Designing a nanobody against a DUF1330 domain-containing protein

The target was a DUF1330 domain-containing protein from Actinomycetes.

Target sequence, possibly a single domain of the protein: MSQATIVVEGSFREGYEAHFAEYSGLVRAYLEKNQGTVVRRQLVKKTLYGSHNPDLIMVVDFPSEELAEGLFFAQEYLDIIPLRNRIFADFRMYLARYGEI

Starting nanobody, numbered sequentially along the chain: QVQLVESGGGLVQAGGSLRLSCAASGFTFDSVMMYWYRQAPGKEREWVAAIIVYNGRTEYADSVKGRFTISRDNAKNTVYLQMNSLKPEDTAVYYCYVWALGDYWGQGTQVTVSA

Backbone model:
């Protein structure tokens, strides 16, 4: 039926390096446990247009919108958020759906 | 397949120097950030240094700033950690780490600094 995609943009906080491996490992484990497939995870080299300048872009596919949306409000994920806040000064997460434009 | 292979560890006297290497494969080398971490016996793993390969920006933990230098050689897909003015408290297993569609660690290389 409907696949779902989560799109993430993050801007690193000064000093994030100290916590990044721990945070990344927790998120990877959570996504793998819950049928998330990391399609793309890249550092932004240069902003070509616009005023928003993230450092990181990530795209994760899920088999359904219901699964994807619920995962980021579940207690197990909420417990990761304090560590996420040590990594990112700005964190944006979007639920995207299949559709033609 | 992503592989990270550390080398260059060993026994060195306090005040001495050592250069670690991390040979990388299985990903686009200049598109990543690469990190050195270390773990002393009975302690948690701690971050040491990082390099943004595409622009060369480096960052260091306060405990090693001024003594350690991280660098890269894009032709060899290799990251280095030059460690100068070594102290016994630098004794640890040193790990190379990369984030490349997943979290990847090397097997580690032992550094022992004797008084």
């Amino acid at each position: 039926m409907s696949q779902a995609t989560i799109v993430v943009e993050g801007s690193f906080r000064e000093g994030y390096e100290a916590h990044f491996a721990e945070y990344s490992g927790l998120v990877r484990a959570y996504l793998e446990k819950n049928q998330g497939t990391v399609v793309r995870r890249q550092l932004v080299k240069k902003t070509l247009y616009g005023s928003h300048n993230p450092d990181l872009i990530m795209v994760v596919d899920f088999p359904s919108e219901e699964l994807a949306e619920g995962l980021f409000f579940a207690q197990e994920y909420l417990d990761i958020i304090p560590l996420r806040n040590r990594i990112f000064a700005d964190f944006r997460m979007y639920l995207a759906r299949y559709g033609e434009i | 397949q992503v592989q990270l292979v550390e080398s260059g560890g060993g026994l060195v006297q306090a005040g001495g120097s050592l250069r670690l290497s991390c040979a990388a494969s299985g990903f686009t080398f200049d598109s990543v950030m690469m990190y050195w971490y270390r773990q002393a016996p009975g302690k948690e793993r701690e971050w040491v240094a990082a390099i943004i390969v595409y622009n060369g920006r480096t960052e260091y933990a306060d405990s090693v700033k001024g003594r350690f230098t991280i660098s890269r050689d894009n032709a060899k897909n290799t990251v280095y950690l030059q460690m100068n003015s070594l102290k016994p408290e630098d004794t640890a297993v040193y790990y190379c780490y990369v984030w490349a569609l997943g979290d990847y660690w090397g097997q580690g290389t032992q550094v022992t600094v004797s008084a």

All structures and outcomes were computed rather than measured, with effects on binding predicted by evaluating modelled interfaces.

The first candidate carried Ala50Arg in CDR2 and was, by the model, far more likely to bind than the starting nanobody. The starting design could not be placed reliably on the target, whereas the new arginine lay against the target's helical Glu17 and formed a salt bridge with it. A long, positively charged side chain probably supplied an anchor that alanine could not. This candidate became the current lead.

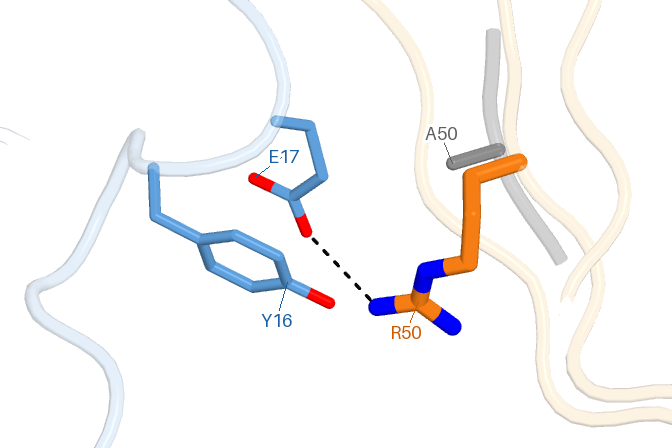
Ala50Arg beside target Tyr16 and Glu17, with the old side chain in gray, the new one in orange and target residues in blue. Each close-up shows one of several predicted models, with close polar atoms joined by dashes; the text goes by what most predictions agree on, which may be fewer bonds.

Leu101Ile, in CDR3, left the predicted likelihood of binding about the same. Leucine had touched the target's strand residues Val38, Val39 and Arg40, and its isomer lost only Val39. The backbone hydrogen bond to target Arg28 survived. Either branched hydrocarbon seemed to suit this surface, and the lead was unchanged.

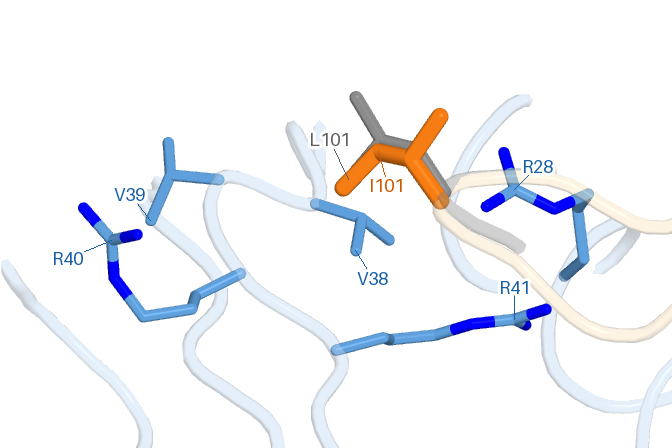
Leu101Ile with target Arg28 and Val38 to Arg41.

With Tyr35Glu in CDR1, the model found binding far less likely. The tyrosine had rested against target Glu17 and Phe20, but with glutamate the nanobody had no dependable position. The edit removed an aromatic partner for Phe20 and probably brought a negative charge close to Glu17. It was discarded.

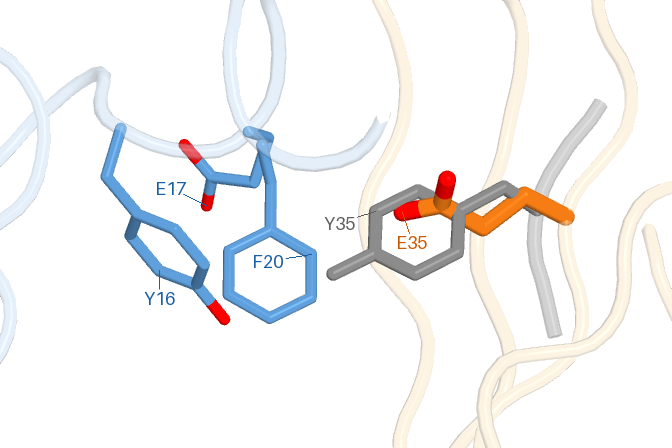
Tyr35Glu with target Tyr16, Glu17 and Phe20.

The CDR2 edit Tyr54Ile made binding neither more nor less likely in the model. Tyrosine had met Lys45 in a target loop, while isoleucine made no consistent contact and the binder's nearby Ile52 came against target Leu43. Either the Lys45 contact was worth little or the new one offset it. The lead retained tyrosine.

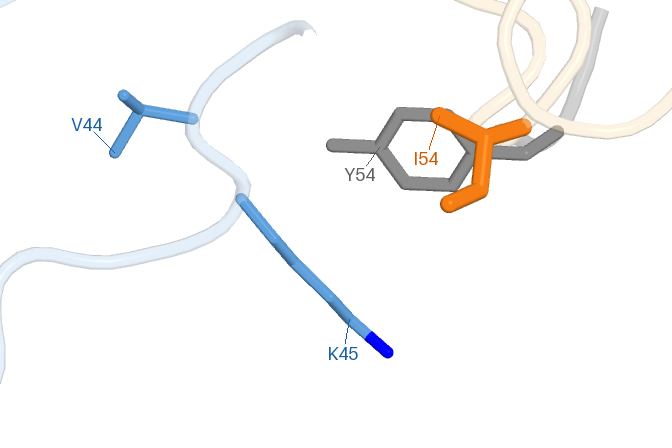
Tyr54Ile with target Val44 and Lys45.

The next candidate combined Tyr97Phe/Leu101Ile/Gly102Asp in CDR3 and was predicted to be more likely to bind. Phe97 preserved the contact with target Ala21. Ile101 touched target Val38 and Arg40, with its backbone now bonded to Arg41 instead of Arg28. Asp102 kept glycine's backbone hydrogen bond to target Arg41 and added a salt bridge to Arg28. That charge pairing was a plausible source of the gain, although the aspartate was not tested alone. All three edits entered the current lead.

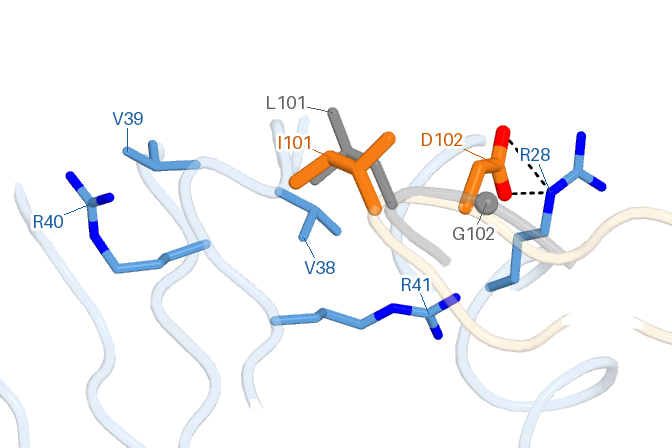
Leu101Ile and Gly102Asp with target Arg28 and Val38 to Arg41.

A candidate bearing Trp99Phe in CDR3 was about as likely to bind as the current lead, according to the model. Tryptophan had covered target Phe20, Arg41, Leu43 and Leu56 and hydrogen-bonded to Ser24. Phenylalanine lost Leu43 and merely touched Ser24, while the binder's Tyr35 gained a hydrogen bond to target Tyr16. A smaller nonpolar ring apparently sufficed, but the edit was not adopted.

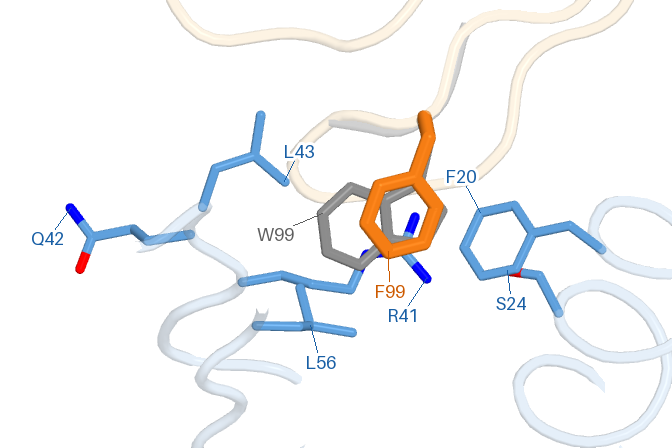
Trp99Phe with target Phe20, Ser24, Arg41, Gln42, Leu43 and Leu56.

Arg50Ala/Tyr54Phe/Trp99Phe lowered the modelled likelihood of binding. Ala50 only grazed target Glu17, with no salt bridge. Phe54 still met target Leu43 and Lys45 but lacked the hydrogen bond that tyrosine made to the Val44 backbone in this lead, and Phe99 lost target Leu43 and Ser24. Given the first candidate's result, removal of the arginine was the likeliest cause. The lead stood.

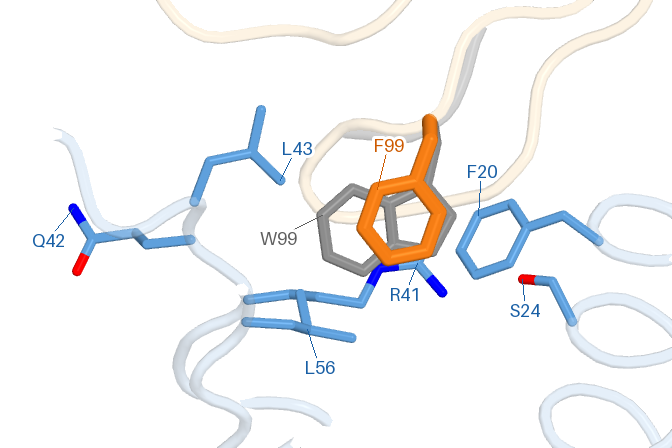
Trp99Phe, one of this candidate's edits, with target Phe20, Ser24, Arg41, Gln42, Leu43 and Leu56.

The model judged Tyr54Ile/Glu59Asn/Trp99His far less likely to bind. Ile54 lost steady contact with the target, while Asn59 in CDR2 added a hydrogen bond to target Glu17. His99 reached neither Leu43 nor Leu56 of the target, and the binder's Met33, Trp47 and Ile101 lost target Phe20, Ala18 and Arg40, respectively. A small, polar ring may have filled the hydrophobic site poorly, though its effect could not be separated from the other edits. None was kept.

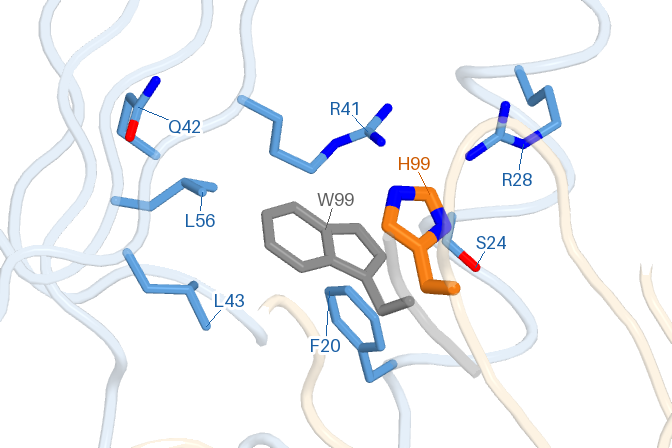
Trp99His with target Phe20, Ser24, Arg28, Arg41, Gln42, Leu43 and Leu56.

The CDR1 combination Val32Ser/Met33Ile/Tyr35Arg was predicted to make binding far less likely. In the lead, Val32 had brushed target Leu43, Met33 had reached Phe12, Phe20 and Leu43, and Tyr35 had met Glu17 and Phe20. After the edits, the model could not settle on a complex. Arginine might have complemented Glu17, but the changes together presumably spoiled the fit to this nonpolar patch, and they were dropped.

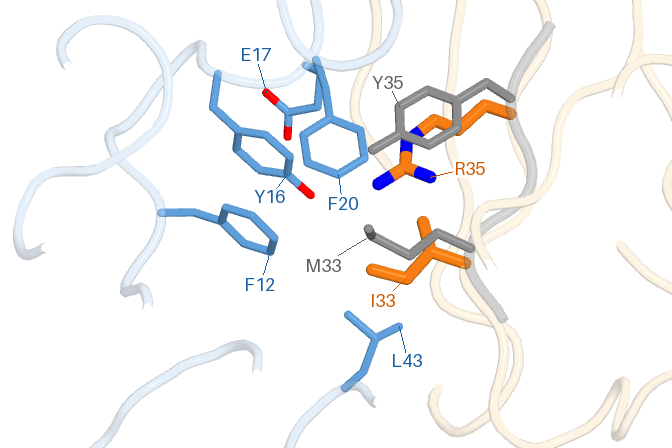
Met33Ile and Tyr35Arg with target Phe12, Tyr16, Glu17, Phe20 and Leu43.

Tyr35Phe, which removed a single hydroxyl, gave a candidate that the model considered far more likely to bind. The ring met target Glu17 and Phe20 as before. Elsewhere, the binder's Trp99 and Ile101 lost hydrogen bonds to target Ser24 and Arg41, and Asp102 came near the like-charged target Glu32. These contacts did not explain the gain. One possibility, consistent with the glutamate and arginine candidates, was that this site disfavored polar groups. The candidate became the current lead.

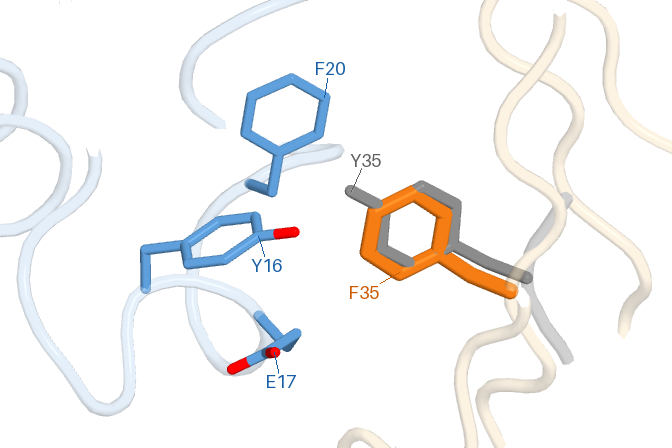
Tyr35Phe with target Tyr16, Glu17 and Phe20.

After Phe97Ala, binding was far less likely by the model's estimate. Phenylalanine had lain against Ala21 on the target helix, whereas alanine made no lasting contact. The binder's Arg50 also lost a hydrogen bond to target Tyr16, and Asp103 lost contacts with target Ser24 and Gly25. The ring probably filled the space over the small Ala21 and steadied the surrounding interface, and it stayed in the lead.

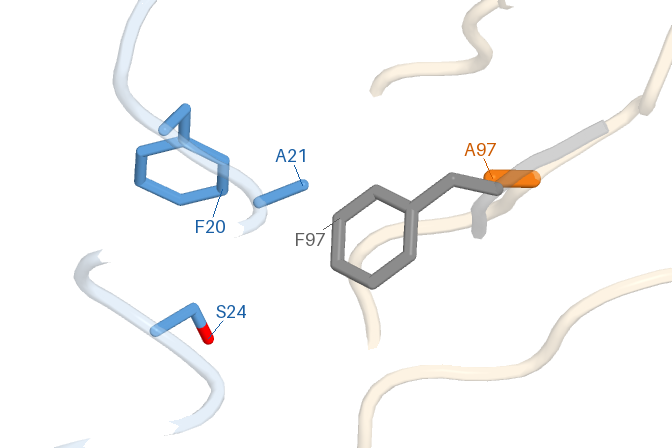
Phe97Ala with target Phe20, Ala21 and Ser24.

Tyr54Phe on its own brought no real change in the predicted likelihood of binding. Phenylalanine preserved the contact with target Lys45 and added Leu43. The hydroxyl therefore seemed dispensable, which further implicated Arg50Ala in the earlier combination containing both edits. The lead was unchanged.

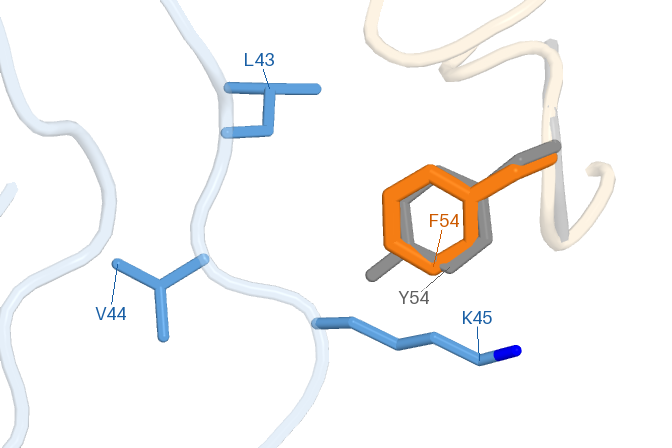
Tyr54Phe with target Leu43, Val44 and Lys45.

The Arg50Phe candidate was less likely to bind, in the model's assessment. Arginine had provided a hydrogen bond to target Tyr16 and the salt bridge to Glu17. Phenylalanine touched both residues but could form neither bond. Although the binder's Trp99 regained its hydrogen bond to target Ser24, bulk appeared to be an inadequate substitute for charge, and arginine was retained.

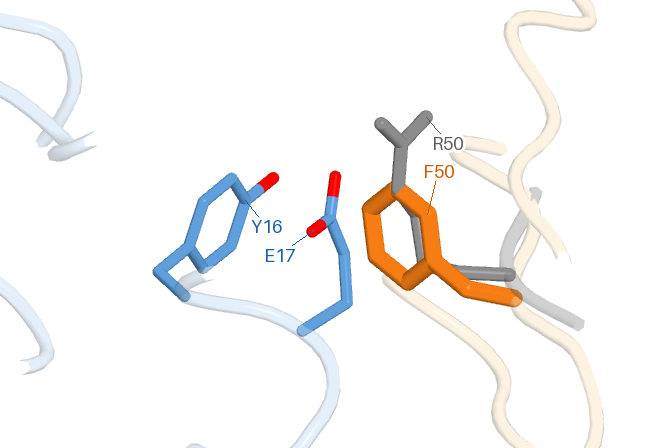
Arg50Phe with target Tyr16 and Glu17.

For Phe97Arg, the computed likelihood of binding fell sharply. Arginine still touched target Ala21 and added a hydrogen bond to Ser24. However, the binder's Phe35 lost target Glu17, and framework Tyr37 lost its hydrogen bonds to the backbone of target Glu17 and Ala21. Together with the alanine result, this suggested that an aromatic ring here helped seat the nanobody on the helix. Phe97 remained.

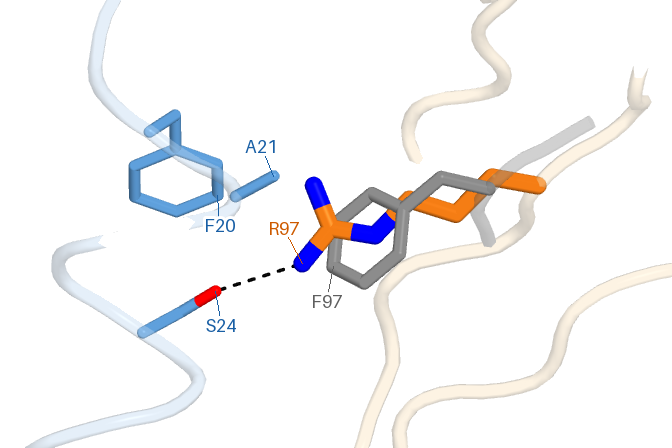
Phe97Arg with target Phe20, Ala21 and Ser24.

Tyr54Arg/Ile101Val/Asp102Gly produced a candidate predicted to be less likely to bind. Arg54 found no stable partner, and the shorter Val101 gave up target Arg40 and only skimmed Val38 and Arg41. Gly102 kept the backbone hydrogen bond to target Arg41 and ended the unfavorable approach to Glu32, but forfeited the salt bridge to Arg28. Lost packing and lost charge pairing could both have contributed, and the edits were set aside.

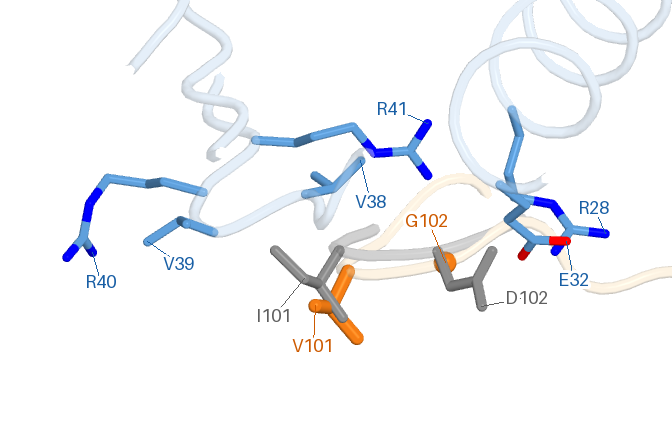
Ile101Val and Asp102Gly with target Arg28, Glu32 and Val38 to Arg41.

Met33Phe/Ile52Tyr/Asp103Tyr, spanning all three CDRs, made binding far less likely in the model. No reliable complex emerged. Met33 had fitted among target Phe12, Phe20 and Leu43, and Ile52 had lightly touched Leu43. Asp103 had formed hydrogen bonds to target Ser24 and the Gly25 backbone, plus a salt bridge to Arg41. The larger rings may have crowded the interface while removing a useful charge, but no single edit could be blamed. The lead was kept.

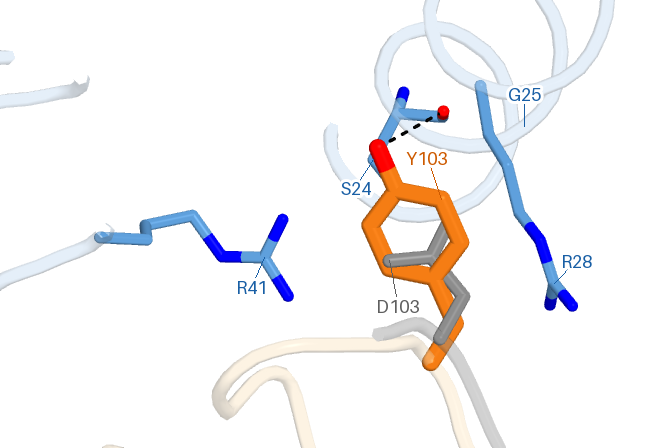
Asp103Tyr with target Ser24, Gly25, Arg28 and Arg41.

With Arg50Tyr, the nanobody was modelled as far less likely to bind. Tyrosine touched target Glu17 but reproduced neither the salt bridge nor the hydrogen bond to Tyr16. The binder's Met33, Trp47 and Glu59 also lost target Phe12, Ala18 and Glu17, respectively. This wider disturbance might explain why tyrosine fared worse than phenylalanine. Arginine again stayed.

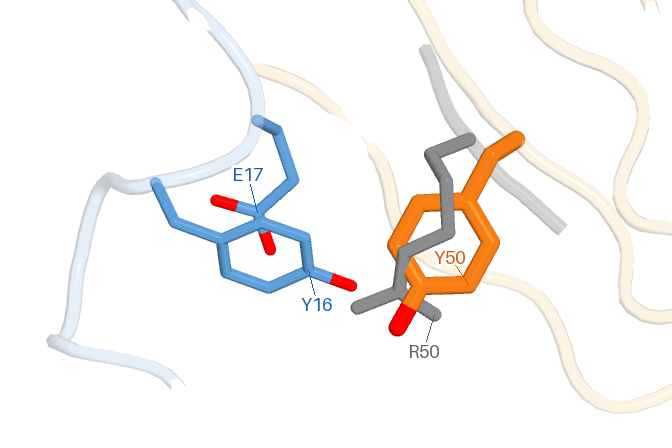
Arg50Tyr with target Tyr16 and Glu17.

Tyr54Trp left the candidate about as likely to bind as the current lead, by the model. The larger ring kept target Lys45 and added Leu43, while the binder's Met33 and Trp99 gained contacts with target Tyr16 and Ser24. These additions brought no evident benefit, in keeping with a tolerant position at the edge of the interface, and the edit was not carried forward.

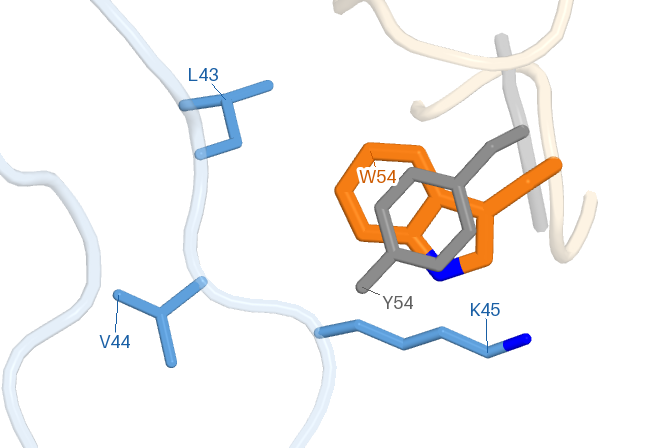
Tyr54Trp with target Leu43, Val44 and Lys45.

The best design overall therefore carried Tyr35Phe/Ala50Arg/Tyr97Phe/Leu101Ile/Gly102Asp. It had a confidently modelled interface and was predicted to be far more likely to bind than the starting nanobody.

Final sequence: QVQLVESGGGLVQAGGSLRLSCAASGFTFDSVMMFWYRQAPGKEREWVARIIVYNGRTEYADSVKGRFTISRDNAKNTVYLQMNSLKPEDTAVYYCFVWAIDDYWGQGTQVTVSA

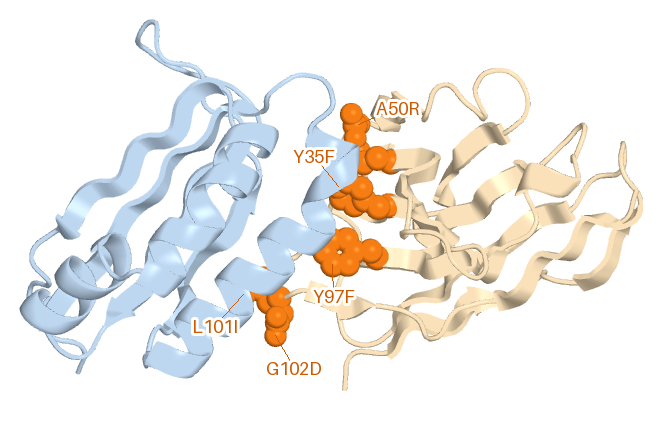
The final complex, with the target in pale blue, the binder in pale orange and side chains that differ from the start as orange spheres.

The predictions favored a binder that covered the target's nonpolar surface and matched the charges around it. The best-supported choices were arginine at binder position 50 opposite target Glu17, phenylalanine at 35 against target Phe20, and an aromatic ring at 97 over target Ala21. Position 99 accepted tryptophan or phenylalanine near target Phe20 and Leu56, and 101 accepted leucine or isoleucine beside target Arg40. Met33 in the nonpolar patch, and Asp102 and Asp103 opposite target Arg28 and Arg41, also appeared worth keeping, although they were varied only in combinations. Binder framework residues Tyr37, Trp47 and Trp105 completed the contact with the helix.

The predictions argued against charged side chains at binder positions 35 and 97, a small one at 97, and replacing Arg50 with alanine or an aromatic ring. Position 54 offered little to gain, and extra contacts or hydrogen bonds did not in themselves make predicted binding more likely.